User: The target is a barstar family protein from an unclassified Crossiella, possibly a single domain of it.

Target sequence: MTAVEHVVDGSELRTKRAVLQAFARALSFPDYFGANLDALYDCLTDLSWLPDGAHRLHWTHAEVLRRSDPAAFAGISEVLADAVAANPRLTVQVSA

Starting nanobody, numbered sequentially like the target: EVQLVESGGGLVQAGGSLRLSCVASGIPLSFLYLAWYRQPPGNERDWVATISDLGTRYADSVKGRFTVSRDNAKNTLYLQMNSLEPEDTATYYCWDKFSRIWGQGTLVTVSS

Structure prediction before any mutation:
């Protein structure tokens, strides 16, 4: 059994808010999720609402955000790395 | 799937230099979160350096001697090691924090 994969298609996601909202939909974040980096970290280090076992977040076409808002891309990337370190259930794949 | 392959290790005299390479397959480096680790003989893996879009960080024991860099055209992460000491003898690994995938490692031996 491999990890459950959650795909975010980033091809039209040009802002931090748009990407964070897409993560929320893909990983079924709770309704109280605010689209900010602290909330992203909190949700990614929890994931108790998802089935037991490992989960992989796959963010495709991430170059779209990297070009349109490089600071947002860097900030999101840092939160993803920190969340993987804190939550053994989570892995991440980012692709162009 | 992410694959990481290190190369460039070998035998070198103290005071010498080596450049290690880590080639990533299938995914551009800018979308990985990469670090160098090393495992001295009979010891645990120790962190050496990290590179991300926010910059580079180094373990205190290698600052000023080691430099990490990326070549996006070759999809390759480098570790330039200067002023090598016998204590730098180890198997060197590159590692992707996002996927928790390790390379196979490359052995560096520094003789006195």

Expert: The structures and effects discussed here are a structural model's predictions, plausible but never measured.

User: The first step is F98L. The binder's F98, in CDR3, packs against target S77, L80, A81, V92 and V94 and forms a backbone hydrogen bond with V92. Is the variant predicted to bind more strongly than the starting design?

Expert: No, weaker, and it has no reliable pose. Leucine is still hydrophobic, but probably cannot cover this largely nonpolar patch as the flat ring does.

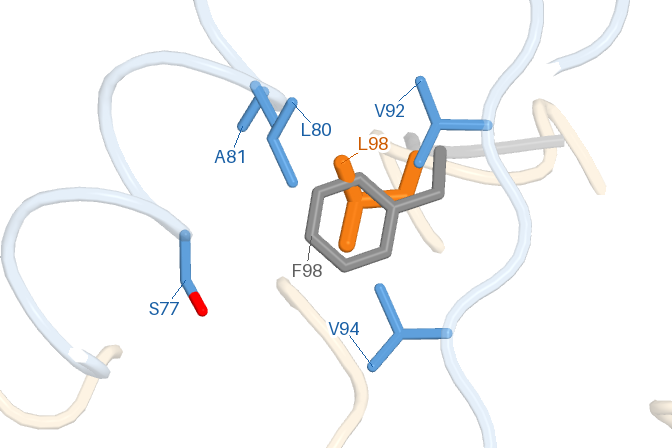
F98L beside target S77, L80, A81, V92 and V94, with the old side chain gray, the new one orange and target residues blue. Here and below, any dashes link polar atoms that lie close in one sampled model; the description keeps to bonds found in a majority of the models.

User: The binder's R100, also in CDR3, hydrogen bonds to the target backbone at V84, N87, P88 and L90 and rests against V84 and P88. Any predicted benefit from R100Q?

Expert: None. It's a liability, leaving the pose uncertain. Arginine can donate hydrogen bonds to several backbone carbonyls at once, which the shorter, neutral glutamine probably cannot match.

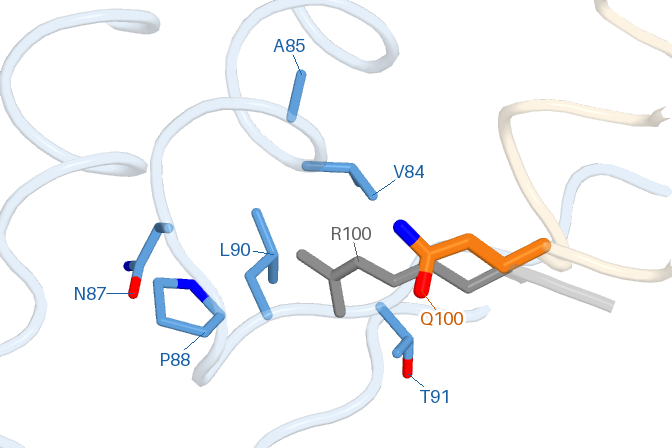
R100Q near target V84, N87, P88 and L90.

User: Hypothetically, would F98Q, replacing the ring that lies between the target's S77 helix and V92 strand, make binding worse or better?

Expert: Worse, by prediction, with no dependable pose. A polar amide is presumably a poor partner for target L80, V92 and V94.

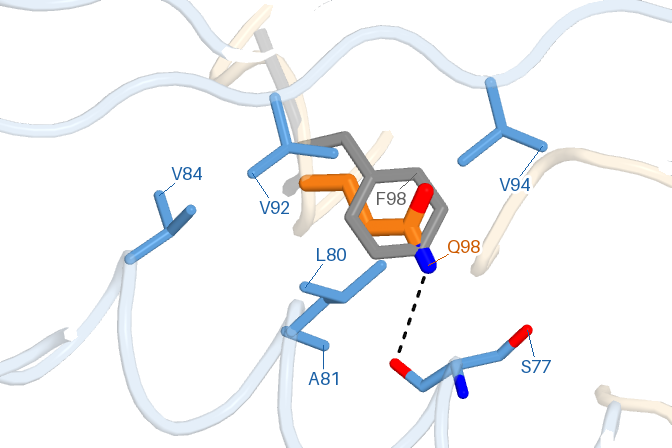
F98Q with target S77, L80, A81, V92 and V94.

User: The next step pairs F98Q with K97M in CDR3, where the lysine touches target A81. Does this variant bind more tightly in the model than the running best?

Expert: No, less tightly, and its placement is unclear. F98Q is already harmful alone, so this says little about methionine. The starting design remains the running best.

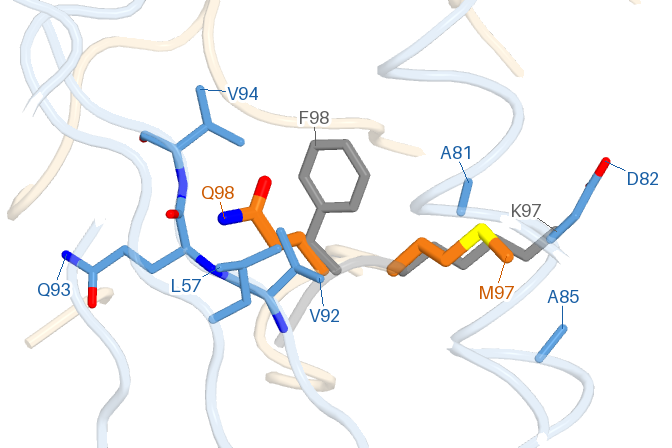
K97M and F98Q, laid onto the earlier pose, near target A81, V92 and V94.

User: The binder's L32, in CDR1, has no lasting contact with the target. What does L32S do to predicted binding?

Expert: It strengthens binding and is carried forward. S32 makes no lasting contact either, but the backbone of the binder's S30 gains a hydrogen bond to target R66. The smaller residue may let the loop settle differently.

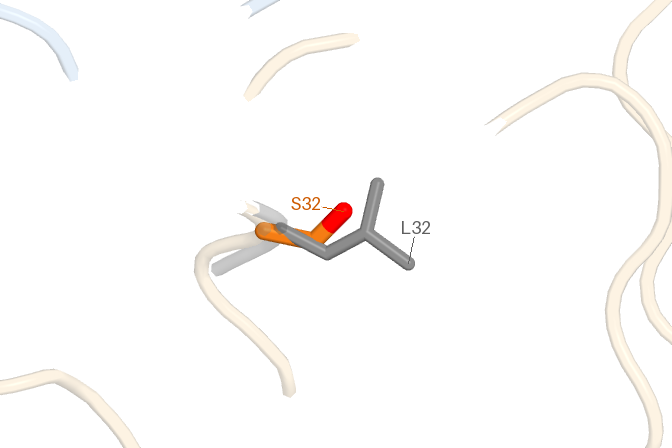
L32S, with no target residue close enough to draw.

User: S30L changes that CDR1 serine whose backbone bonds to target R66. Is this variant a stronger predicted binder than the running best?

Expert: No, far weaker, with no trustworthy pose. A greasy side chain may sit badly beside the target's charged E63 and R66, or it may disturb the loop.

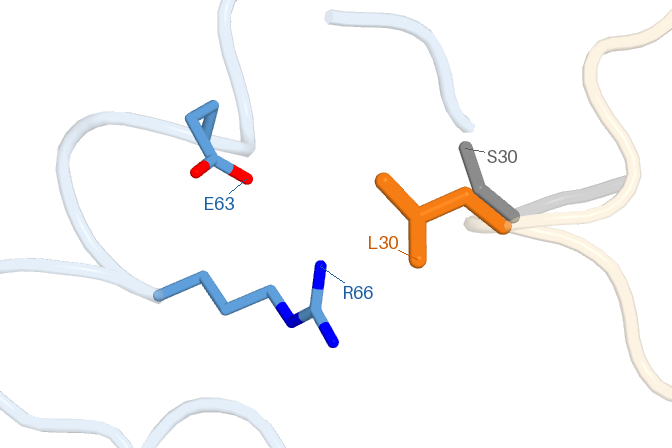
S30L near target E63 and R66.

User: The binder's L29, in CDR1, has no consistent target contact. Any expected benefit from L29V?

Expert: Yes, a predicted benefit, and V29 joins the running best. It also stays off the target, while the binder's F31 loses its contact with target S95. The contacts don't explain the gain.

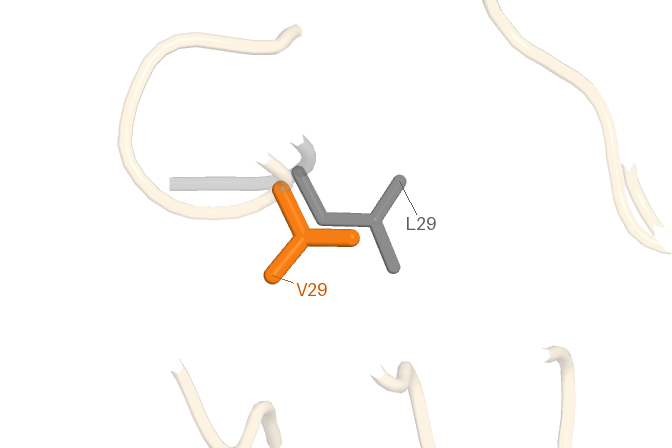
L29V, with no target residue within drawing range.

User: Now S30H and F98W come together, replacing the serine bonded to target R66 and the ring on the patch around target L80. Would they make binding worse or better?

Expert: Worse, the model predicts. H30 bonds to target E63 instead of R66. W98 keeps the ring's contacts and adds a hydrogen bond to the backbone of target S77. Elsewhere, the binder's V2 reaches target Q93 and its S99 pairs with the V92 backbone, while F31 leaves target A62. Extra hydrogen bonds evidently guarantee nothing, though neither substitution can be blamed individually.

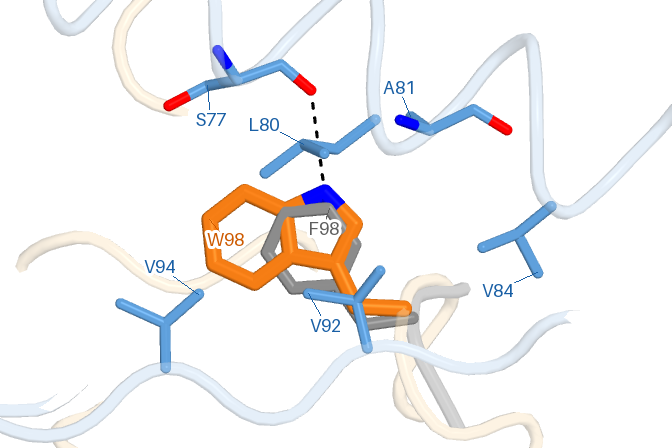
F98W against target S77, L80, A81, V92 and V94.

User: F98Y adds a hydroxyl to the ring that contacts target L80, V92 and V94. Is this variant predicted to bind more tightly than the running best?

Expert: No, far less tightly, and no convincing pose emerges. The hydroxyl may lack room or a hydrogen-bonding partner there, so being aromatic seems insufficient.

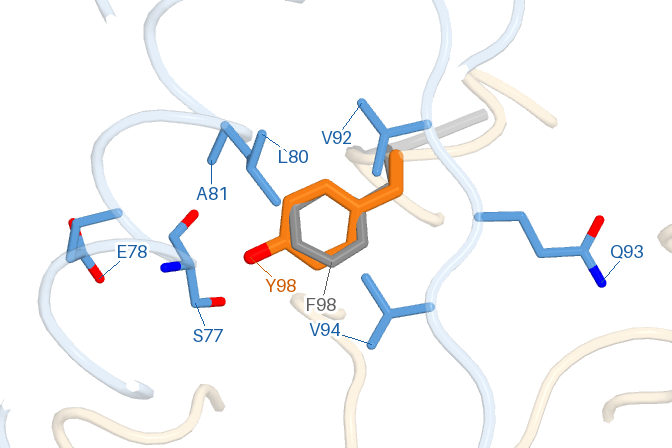
F98Y, laid onto the earlier pose, near target S77, L80, A81, V92 and V94.

User: The binder's S30 bonds to target R66, and its R100 now bonds to the target backbone at V84, P88 and L90. What does S30R with R100K do to binding?

Expert: It greatly weakens predicted binding and leaves the pose unresolved. Lysine keeps the charge but lacks arginine's broad fan of hydrogen-bond donors. That may be the cause, though this step cannot separate it from S30R.

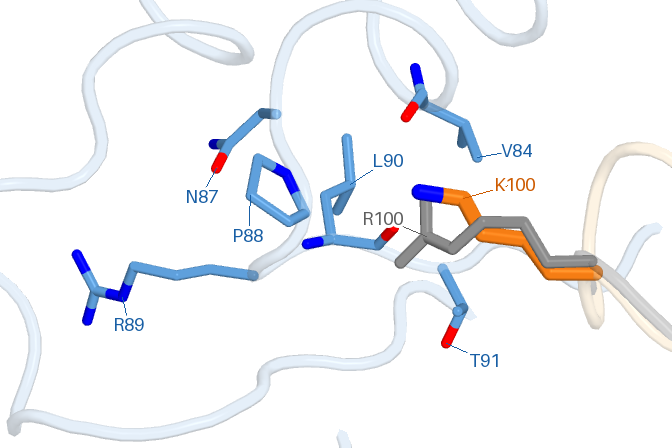
R100K, laid onto the earlier pose, near target V84, N87, P88 and L90.

User: The binder's Y33, in CDR1, hydrogen bonds to target E78 and lies against E78 and A81. Is the Y33W variant a stronger binder than the running best?

Expert: No, it is predicted to be weaker. W33 touches target S77 as well as E78 and A81, but the hydrogen bond is gone. The larger ring may suit this helix face less well, and it has no hydroxyl to offer the glutamate.

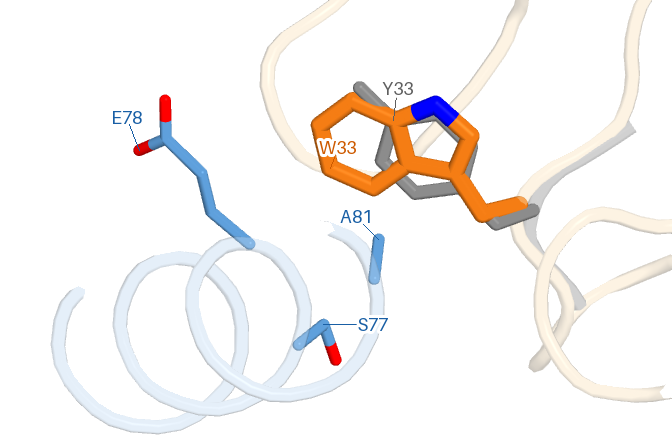
Y33W beside target S77, E78 and A81.

User: Any modelled benefit from S30N with K97A? The binder's serine bonds to target R66 through its backbone, and the lysine touches target A81.

Expert: Yes, a predicted benefit, and both are carried forward. N30 keeps the R66 bond, A97 still touches A81, and the binder's R100 regains its bond to the backbone of target N87. Trimming the lysine may help CDR3 settle, but the credit belongs to the pair.

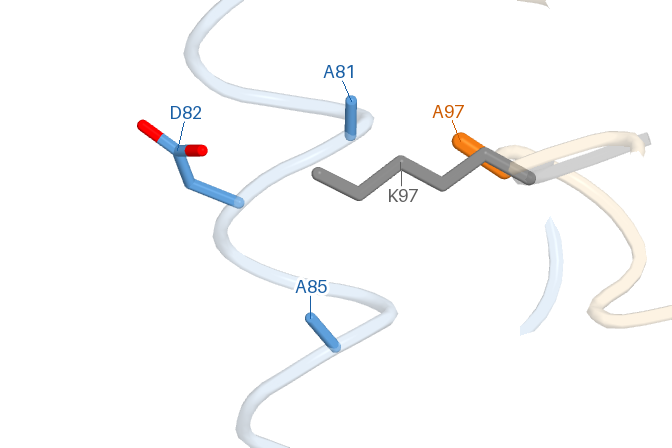
K97A near target A81, D82 and A85.

User: Y33M and F98M replace the binder's ring on target E78 and A81 and its ring on the patch spanning S77 to V94. Would binding be worse or better?

Expert: Much worse, by prediction. M33 keeps only A81, and M98 loses L80 and V94 while retaining its backbone bond to V92. The binder's N30 also loses its bond to target R66, and A97 leaves A81. Flexible chains probably cover these surfaces less well than rings, though their separate costs are unknown.

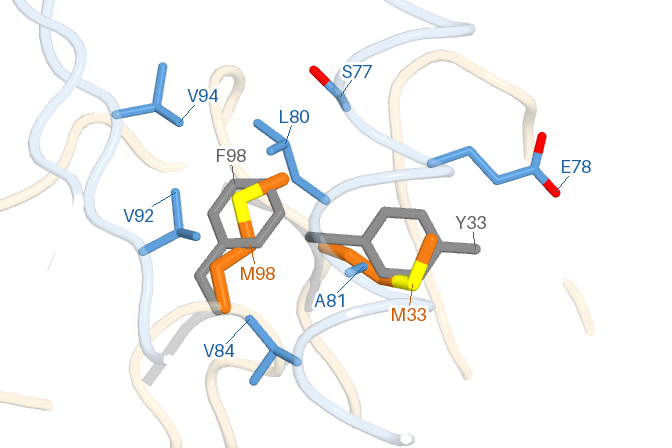
Y33M and F98M with target S77, E78, L80, A81, V92 and V94.

User: N30Q lengthens the binder residue whose backbone bonds to target R66. Does this variant bind more tightly than the running best?

Expert: No, less tightly in the model. Q30 only grazes target E63 and R66, without the hydrogen bond, and the binder's F31 loses target A62. The longer side chain may shift CDR1 in this design.

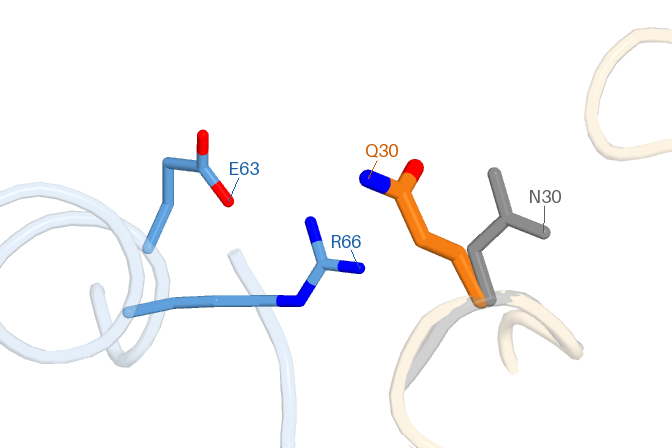
N30Q beside target E63 and R66.

User: N30S restores the serine next to target R66. With it comes F31L in CDR1, where the ring contacts target A62, E63, R66, F73, V94 and A96. What does the pair do to binding?

Expert: It strengthens predicted binding and becomes the running best. L31 keeps E63, F73, V94 and A96, drops A62 and R66, and adds S95. S30 now only brushes R66, and the binder's G26 loses a backbone bond to target Q93, but its D53, in CDR2, comes against R66. Leucine may leave room for that favorable meeting of opposite charges, though neither substitution is tested alone.

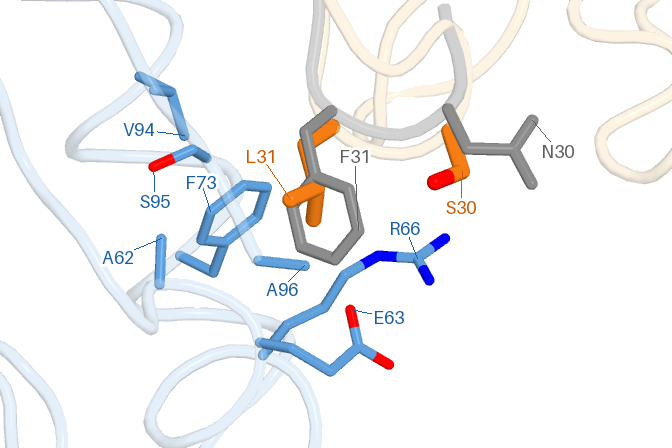
F31L and N30S near target E63, R66, F73, V94, S95 and A96.

User: With the binder's S30 making only faint contact with target R66, is the S30R variant a stronger binder than the running best?

Expert: No, it is predicted to be about equivalent, so serine stays. R30 also just skims R66, and the binder's P28 picks up target S95. A long side chain is tolerated here, which casts suspicion on R100K in the earlier pair, although the surrounding design has since changed.

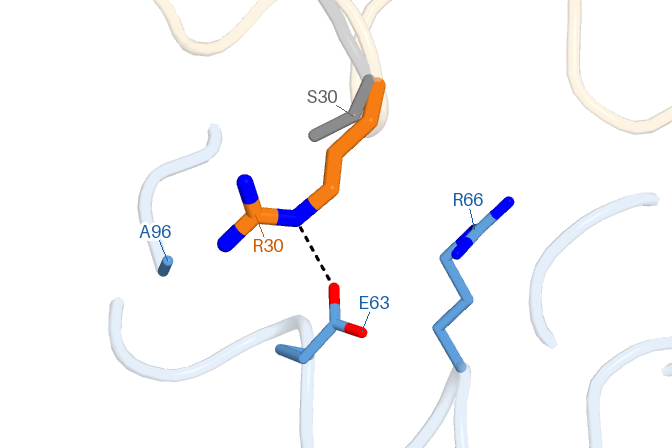
S30R near target E63, R66 and A96.

User: The binder's S99, in CDR3, lightly brushes target T91 and V92. Any predicted benefit from S99N?

Expert: No benefit, no harm, and it is not kept. N99 hydrogen bonds to target R56, and the binder's Y33 regains its bond to target E78. However, A97 loses target A81 and R100 loses its bond to target P88, so the changes may cancel.

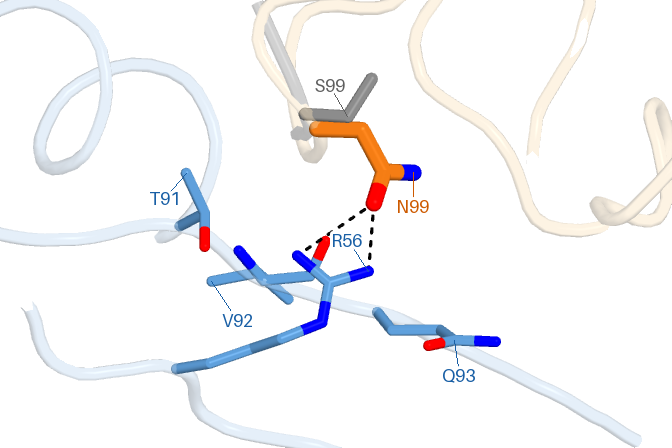
S99N with target R56, T91, V92 and Q93.

User: In the running best, the binder's Y33 rests on target E78 and A81. Would Y33N make binding worse or better?

Expert: Worse, the predictions say. N33 touches only A81, and the binder's A97 loses that residue, while P28 gains target S95. Asparagine is probably too short to cover E78 as tyrosine does.

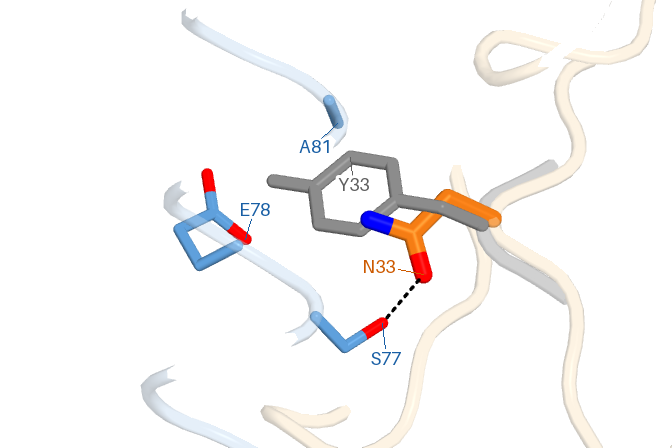
Y33N beside target S77, E78 and A81.

User: Which design is best overall, and what does this target want from a binder?

Expert: The best carries L29V, F31L, L32S and K97A, with position 30 back at serine. It has a confidently modelled interface and is predicted to bind far better than the start.

Final sequence: EVQLVESGGGLVQAGGSLRLSCVASGIPVSLSYLAWYRQPPGNERDWVATISDLGTRYADSVKGRFTVSRDNAKNTLYLQMNSLEPEDTATYYCWDAFSRIWGQGTLVTVSS

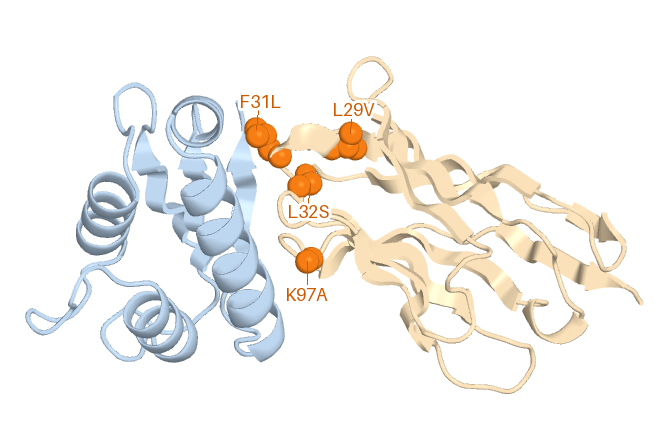
The final complex, with the target pale blue, the binder pale orange and side chains that differ from the start as orange spheres.

The predictions favor a CDR3 anchored by phenylalanine at 98, covering the target's hydrophobic patch around L80, V92 and V94 and pairing with the V92 backbone. They also favor arginine at 100, bonding to the target backbone from V84 to L90. Every variant that replaces either fares worse.

In CDR1, they favor tyrosine at 33 against target E78 and A81, and a hydrophobic residue at 31 against target F73 and V94, leucine in the best design. From CDR2, D53 forms a salt bridge with target R66 and L54 lies on target A74 and E78, though neither is varied. Smaller residues are favored at 29 and 32, away from the target, and alanine suffices at 97.

The predictions argue against leucine or glutamine at 30, against polar, slimmer or larger replacements for F98, and against giving up Y33 or R100 for a residue that merely looks similar or offers a new contact.